User: An arginine sits in the middle of this site, on a helical face of a bacterial DUF86 domain-containing protein. The binder is an 80-residue minibinder.

Target sequence: MTVDREKIRQKLQFMRQELRELKKFQGMDISQFQSNSLYEAAATRMLQVAIEALLDICAHIISREGWGLPKSYVETVELAARNSLIPQQLEDTYKAMARFRNRVVHLYDEVDAAEIWDILQNHLEDFRPFMAAVIRRYLS

Starting binder: MTEAEKVPKIAEDMVIDVIIAGAKDKKSIKKELKNLVKLLQQEDEDADGGSSSEAARRRRLQLYQRAAAEALRILEEMQQ

Backbone model:
Amino acid sequence: MTVDREKIRQKLQFMRQELRELKKFQGMDISQFQSNSLYEAAATRMLQVAIEALLDICAHIISREGWGLPKSYVETVELAARNSLIPQQLEDTYKAMARFRNRVVHLYDEVDAAEIWDILQNHLEDFRPFMAAVIRRYLS
Amino acid sequence: MTEAEKVPKIAEDMVIDVIIAGAKDKKSIKKELKNLVKLLQQEDEDADGGSSSEAARRRRLQLYQRAAAEALRILEEMQQ
């Protein structure tokens, strides 16, 4: 079956919008970030929905290409990597995103501001190779 | 990182944003690239609280304009 390119484009657009908002926390030191609990709440939610957009794109492509029937977000990433949607060297990075999203949704009290702050400073660039790979394969 | 090293990275981001925006003809691509240059400059102003010198603002504008030119070149190659 053919992927829905407009659905993919709209999800990528949403992901980019969230990443632009998240980048506003870069350069903020940890004491500044911790000074207002709304910063942690907003950043956590925006990270969650950005990761969900990544996983939704993977699930859509897996379904339309017929690559399998994943039973978890981690399996979704594994199938995407197995079928070369995601570079093999980045598979563990995106599985970590899926596990982080599961922690945020299911283990709410086990995510702290320092972890969120570190992700904001050091890991937002991890979304770029995914977006580039999807664009190259399906939207160019 | 030097400005010369930044241009390709910024251009790649602009290519992504143009494709995501759905701009497909040369006119709409150029319009979107102009909008991205303005957006990036405004984001820099917001981050600095407006404290940057005029020389710093001009350097960043030229950086973004060079990145937009490179992004346009990449997008035109992809259509061949």

How do they meet?

Model: Every structure and outcome here is a computational prediction, not a measurement. That arginine is the target's Arg16, with Arg20 and Arg128 nearby and a hydrophobic patch around Leu12 and Ile135. The binder's first helix offers Asp13 and Asp17 to the arginines, and Ile16, Ile19 and Ile20 to the patch. Each step mutates the baseline, the best binder so far, and is compared with it.

User: What does D13F do?

Model: The binder's Asp13 forms a salt bridge with the target's Arg128, and replacing it with phenylalanine is expected to hurt. No reliable binding arrangement emerges. The ring probably fails to make up for the lost charge pair.

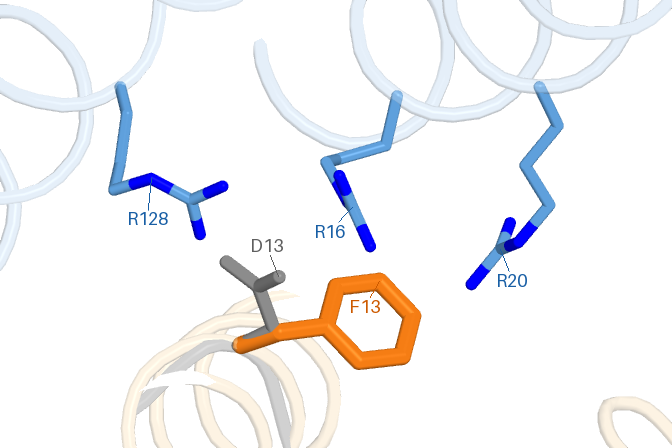
D13F is overlaid on the baseline's pose near the target's Arg16, Arg20 and Arg128, with the old side chain gray, the new one orange and target residues blue. Throughout, dashed lines are the polar contacts of just the one model drawn; the text counts only contacts that most of the models share.

User: And L39Y, on the second helix?

Model: The binder's Leu39 only grazes the target's Arg20. Tyrosine is expected to hurt, and the binder's placement becomes uncertain. So light a contact explains little, though the larger ring might disturb the binder's own packing.

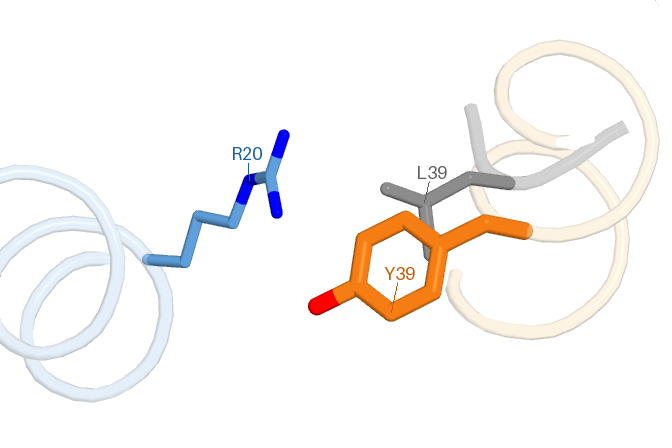
L39Y is shown with the target's Arg20.

User: What about D17G/E43F?

Model: The binder's Asp17 forms salt bridges with the target's Arg16 and Arg20, while its Glu43 just brushes Arg20. Together the mutations are expected to hurt, leaving no dependable pose. Glycine removes the acid and tends to loosen helices, but the two effects cannot be separated.

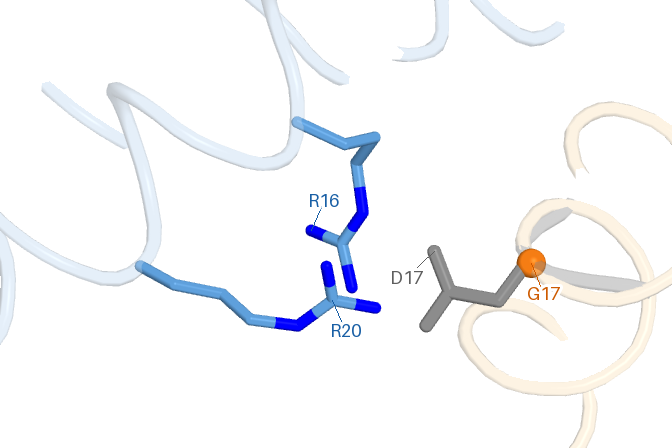
D17G is overlaid on the baseline's pose near the target's Arg16 and Arg20.

User: How does M78Q fare?

Model: Met78, on the binder's third helix, has only a glancing contact with the target's Ser140. The step is expected to hurt. The complex becomes uncertain, for reasons the contacts do not reveal.

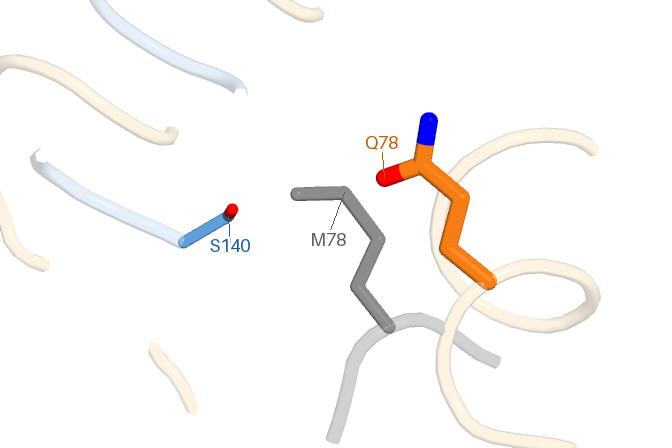
M78Q is shown with the target's Ser140.

User: What happens with I16M?

Model: The binder's Ile16 rests against the target's Ile135. Methionine here is expected to help, and it enters the baseline. Met16 keeps that contact and also reaches the target's Arg16 and Met131, probably because a longer, flexible chain follows the surface better. Elsewhere, the binder's Asp13 gains a salt bridge with the target's Lys23, and its Ile20 settles against the target's Arg9 and Arg16.

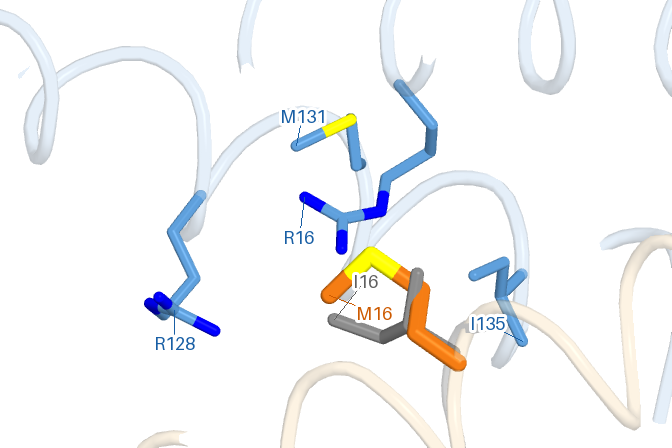
I16M is shown with the target's Arg16, Arg128, Met131 and Ile135.

User: What does E12R do to that baseline?

Model: The binder's Glu12 lies at the fringe of the target's Arg128. Reversing its charge is expected to hurt badly, and the binder finds no convincing position. Repulsion from the arginine is a plausible cause.

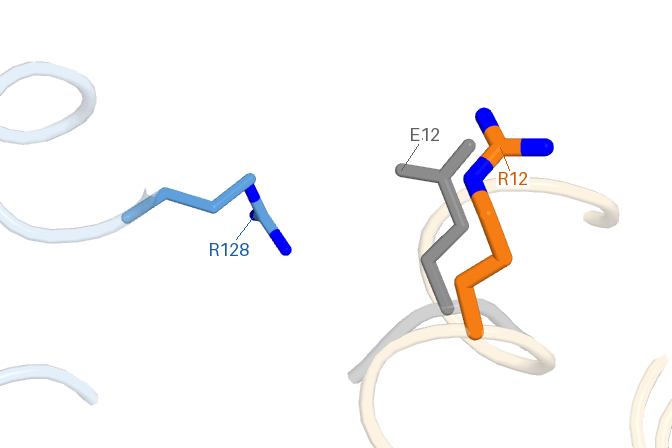
E12R is overlaid on the baseline's pose beside the target's Arg128.

User: And I20K?

Model: The binder's Ile20 nestles among the target's Arg9, Leu12, Gln13, Arg16 and Ile135, with a backbone hydrogen bond to Arg9. Lysine is expected to hurt severely. No trustworthy pose remains, perhaps because a positive charge suits neither the hydrophobic floor nor the arginines around it.

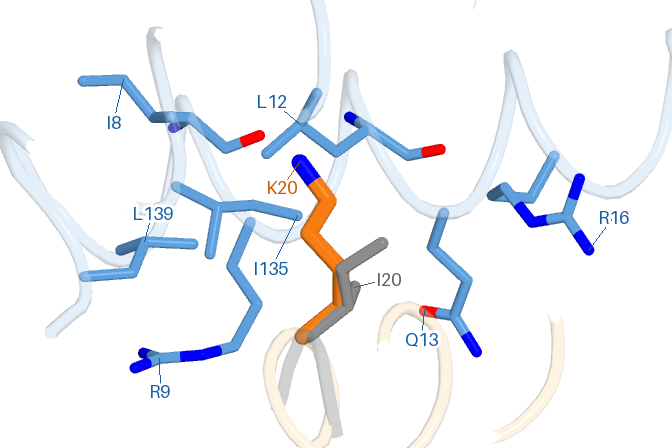
I20K is overlaid on the baseline's pose among target residues including Arg9, Leu12, Gln13, Arg16 and Ile135.

User: What about I20W at the same position?

Model: Tryptophan replaces the same isoleucine, which bridges the target's Leu12 and Ile135. It too is expected to hurt greatly, with the docking left unresolved. Hydrophobicity alone seems insufficient, and the ring is probably too bulky.

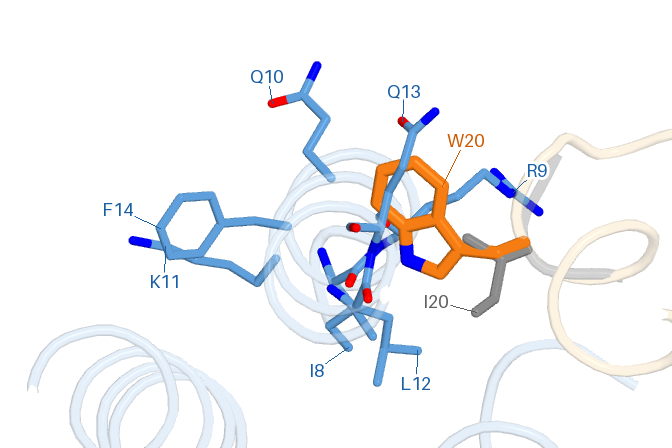
I20W is overlaid on the baseline's pose near target residues including Arg9, Leu12 and Gln13.

User: How does E43M compare?

Model: In the current baseline, the binder's Glu43 forms a salt bridge with the target's Arg20 but also sits close to its negatively charged Glu21. The mutation is expected to help and is carried forward. Met43 lies against Arg20, so escaping the repulsion while keeping contact may outweigh the lost bridge.

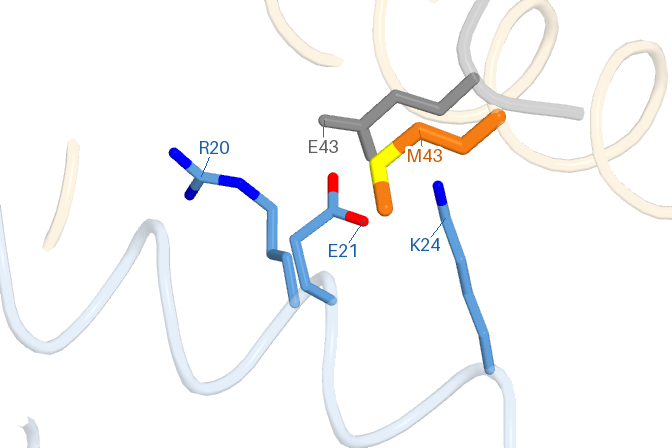
E43M is shown with the target's Arg20, Glu21 and Lys24.

User: What comes of K9Y/D13W?

Model: The binder's Lys9 has no lasting contact with the target, while its Asp13 now forms salt bridges with the target's Arg16, Lys23 and Arg128. This pair is expected to help greatly, and both mutations join the baseline.

Tyr9 lies against the target's Glu125 and Arg128, hydrogen bonding to the first and making a backbone hydrogen bond with the second. Trp13 covers the target's Arg16, Arg128 and Met131. The binder also gains a salt bridge from Glu12 to the target's Arg128, and its Met16 and Ile19 reach the target's Ala132 and Leu139, respectively. Broad rings can lie well against arginines, which may explain the gain. Neither mutation can take the credit alone, and the D13F result shows that not just any ring will do.

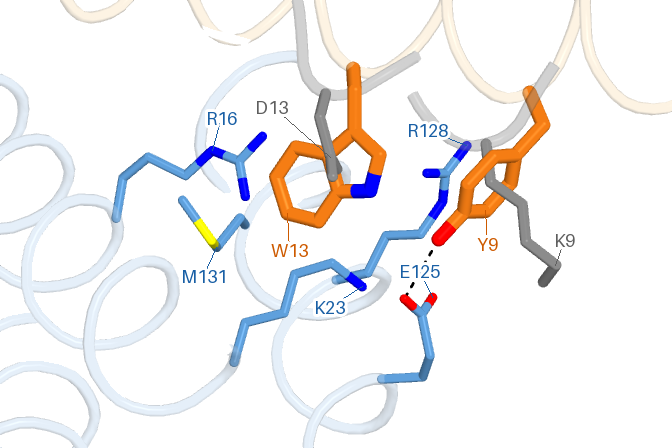
K9Y/D13W is shown with the target's Arg16, Lys23, Glu125, Arg128 and Met131.

User: What about W13D/I19E?

Model: The binder's Trp13 spans the target's Arg16, Arg128 and Met131, and its Ile19 touches the target's Ile135 and Leu139. The combination is expected to hurt substantially. Asp13 recovers its salt bridges, but Glu19 keeps only the Ile135 contact, and the binder's Tyr9 loses its hydrogen bond to the target's Glu125 and its packing against Glu125 and Arg128. The tryptophan may support the tyrosine, or an acid may suit the hydrophobic patch poorly. This step cannot tell which matters more.

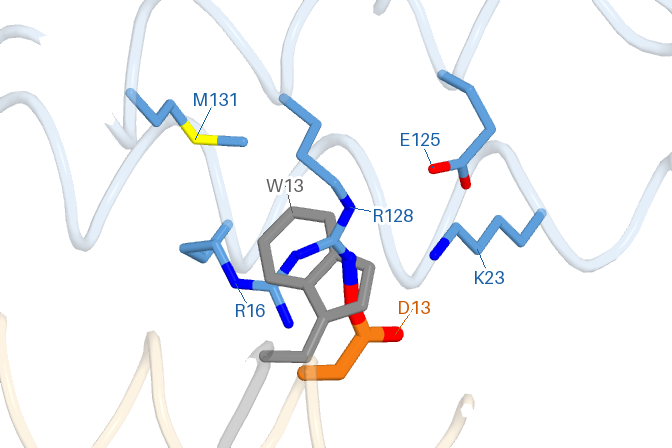
W13D is shown with the target's Arg16, Lys23, Glu125, Arg128 and Met131.

User: And M16E?

Model: The binder's Met16 now sits against the target's Met131, Ala132 and Ile135. Glutamate is expected to hurt considerably. It forms salt bridges with the target's Arg16 and Arg128 and still touches Ile135, but leaves Met131 and Ala132. Other contacts shift too: the binder's Tyr9 gives up packing against the target's Arg128 and hydrogen bonds to its Lys23, while the binder's Leu39 loses the target's Arg20. Charge pairs apparently cannot replace the hydrophobic fit here.

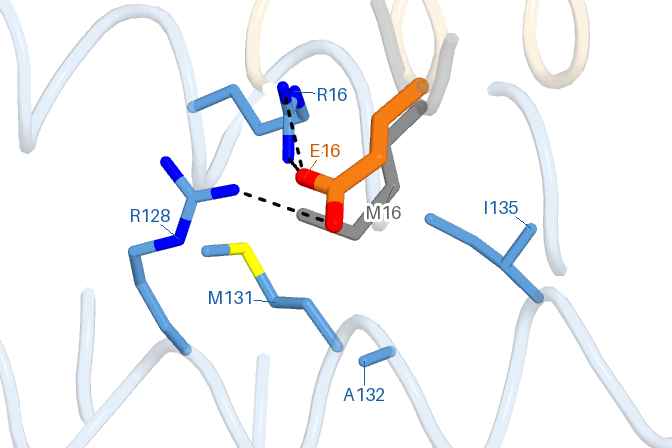
M16E is shown with the target's Arg16, Arg128, Met131, Ala132 and Ile135.

User: What does E12N/D17P do?

Model: The binder's Glu12 pairs with the target's Arg128, and its Asp17 with the target's Arg16 and Arg20. Changing both is expected to hurt heavily, and no credible complex results. Both charges disappear and proline can break a helix, so several causes are possible.

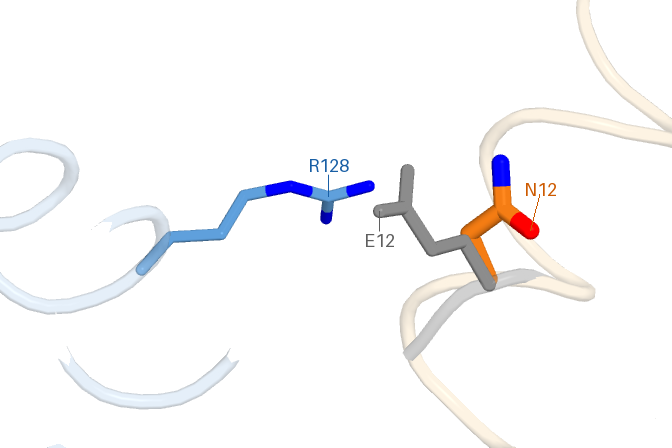
E12N is overlaid on the baseline's pose beside the target's Arg128.

User: How about G22T?

Model: Gly22, in the loop after the binder's first helix, scarcely meets the target's Arg9. Threonine is expected to hurt a great deal, leaving the pose in doubt. The contacts do not account for this, although the loop may need a backbone shape that glycine adopts most easily.

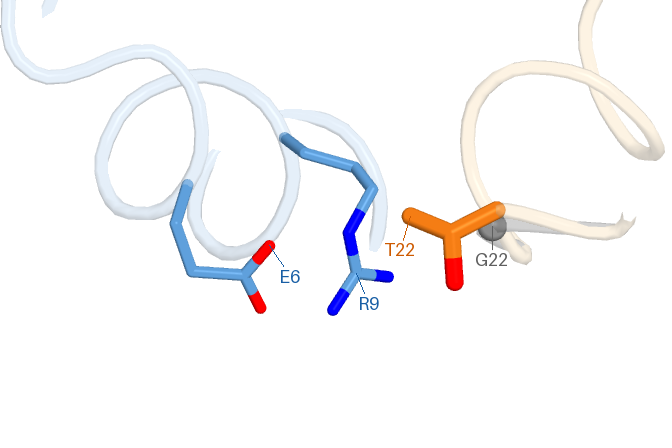
G22T is overlaid on the baseline's pose near the target's Glu6 and Arg9.

User: What happens with D17S?

Model: This changes only the binder's Asp17, the partner of the target's Arg16 and Arg20. It is expected to hurt sharply, and the binder has no well-defined placement. Serine is polar but uncharged, which suggests that the negative charge matters.

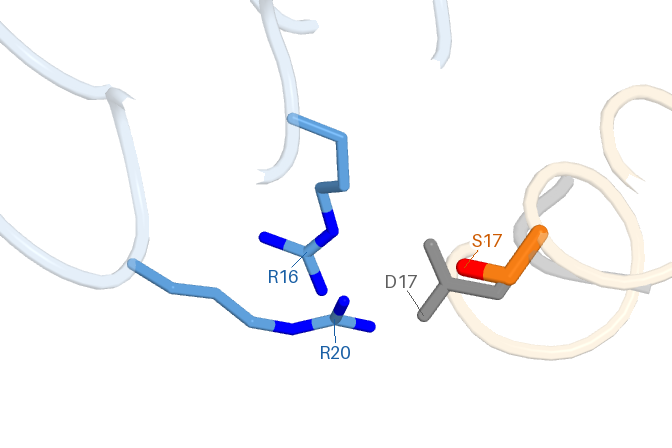
D17S is overlaid on the baseline's pose near the target's Arg16 and Arg20.

User: And D17F?

Model: A ring replaces the same aspartate between the target's Arg16 and Arg20. This is also expected to hurt badly, again without a reliable pose. Small and large replacements fare alike, pointing to the lost salt bridges as the likely cause.

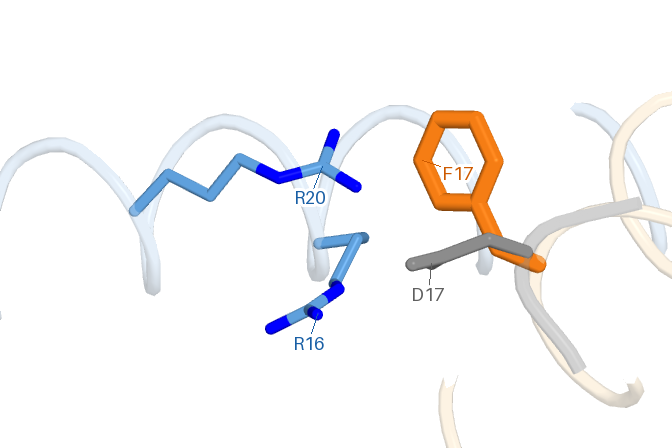
D17F is overlaid on the baseline's pose near the target's Arg16 and Arg20.

User: What about I20V/L36E?

Model: The binder's Ile20 now contacts the target's Leu12, Arg16 and Ile135, with its backbone hydrogen bond to Arg9. The binder's Leu36 only skims the target's Arg20. The step is expected to hurt. Val20 keeps the hydrogen bond and both hydrophobic partners but trades Arg16 for Gln13, while Glu36 gains a salt bridge with Arg20. Valine may fill the space less well, or the binder's fold may miss its leucine.

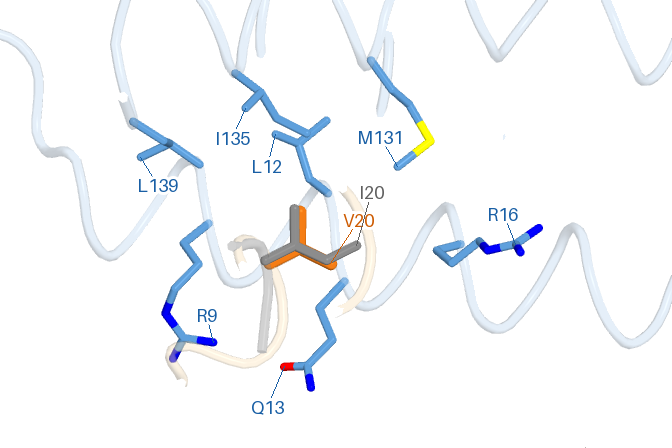
I20V is shown among target residues including Arg9, Leu12, Gln13, Arg16 and Ile135.

User: How does E12Q/L36I fare?

Model: The binder's Glu12 holds a salt bridge with the target's Arg128, and its Leu36 is marginally in touch with the target's Arg20. These mutations are expected to hurt greatly, and the binding arrangement becomes unclear. Glutamine keeps the shape of glutamate without its charge, which may explain the loss, but the isoleucine could contribute.

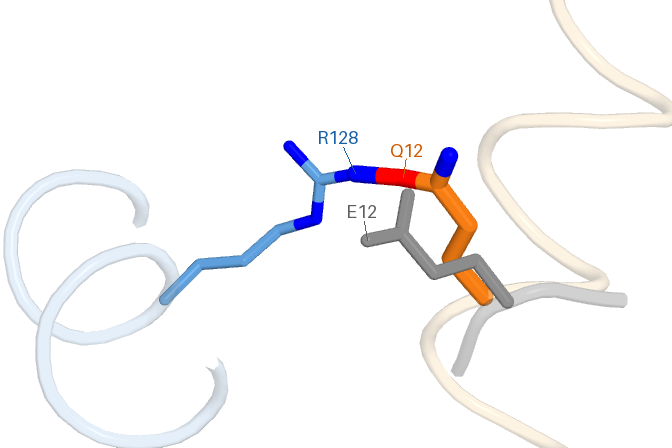
E12Q is overlaid on the baseline's pose beside the target's Arg128.

User: Which design comes out best overall?

Model: The baseline carrying K9Y/D13W/I16M/E43M. It is predicted to bind far better than the starting design, with a confidently modelled interface.

Final binder: MTEAEKVPYIAEWMVMDVIIAGAKDKKSIKKELKNLVKLLQQMDEDADGGSSSEAARRRRLQLYQRAAAEALRILEEMQQ

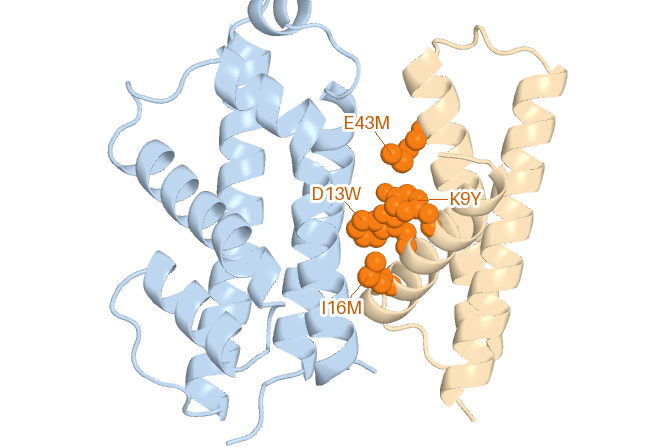
The whole final complex is shown with the target pale blue, the binder pale orange and the side chains that differ from the start as orange spheres.

User: What does this target want from a binder?

Model: The predictions favor one helix that combines aromatic, hydrophobic and acidic side chains. The binder's Tyr9 and Trp13, favored as a pair, cover the target's Glu125, Arg128, Arg16 and Met131. Its Met16, Ile19 and Ile20 cover the patch formed by the target's Leu12, Met131, Ala132, Ile135 and Leu139, with a flexible hydrophobic chain preferred at 16 and a medium-sized branched one at 20.

Acids are favored at binder position 17, facing the target's Arg16 and Arg20, and probably at 12, facing its Arg128. On the binder's second helix, Leu39 rests against the target's Arg20, and methionine is preferred to glutamate at 43, although it is not among the final design's main contacts.

The predictions argue against removing the acids at 12 and 17, putting charges on the hydrophobic patch, enlarging positions 20 or 39 to big rings, and replacing Gly22 or Met78 merely because they seem peripheral. Even on this arginine-rich surface, they do not favor extra salt bridges at the cost of close packing.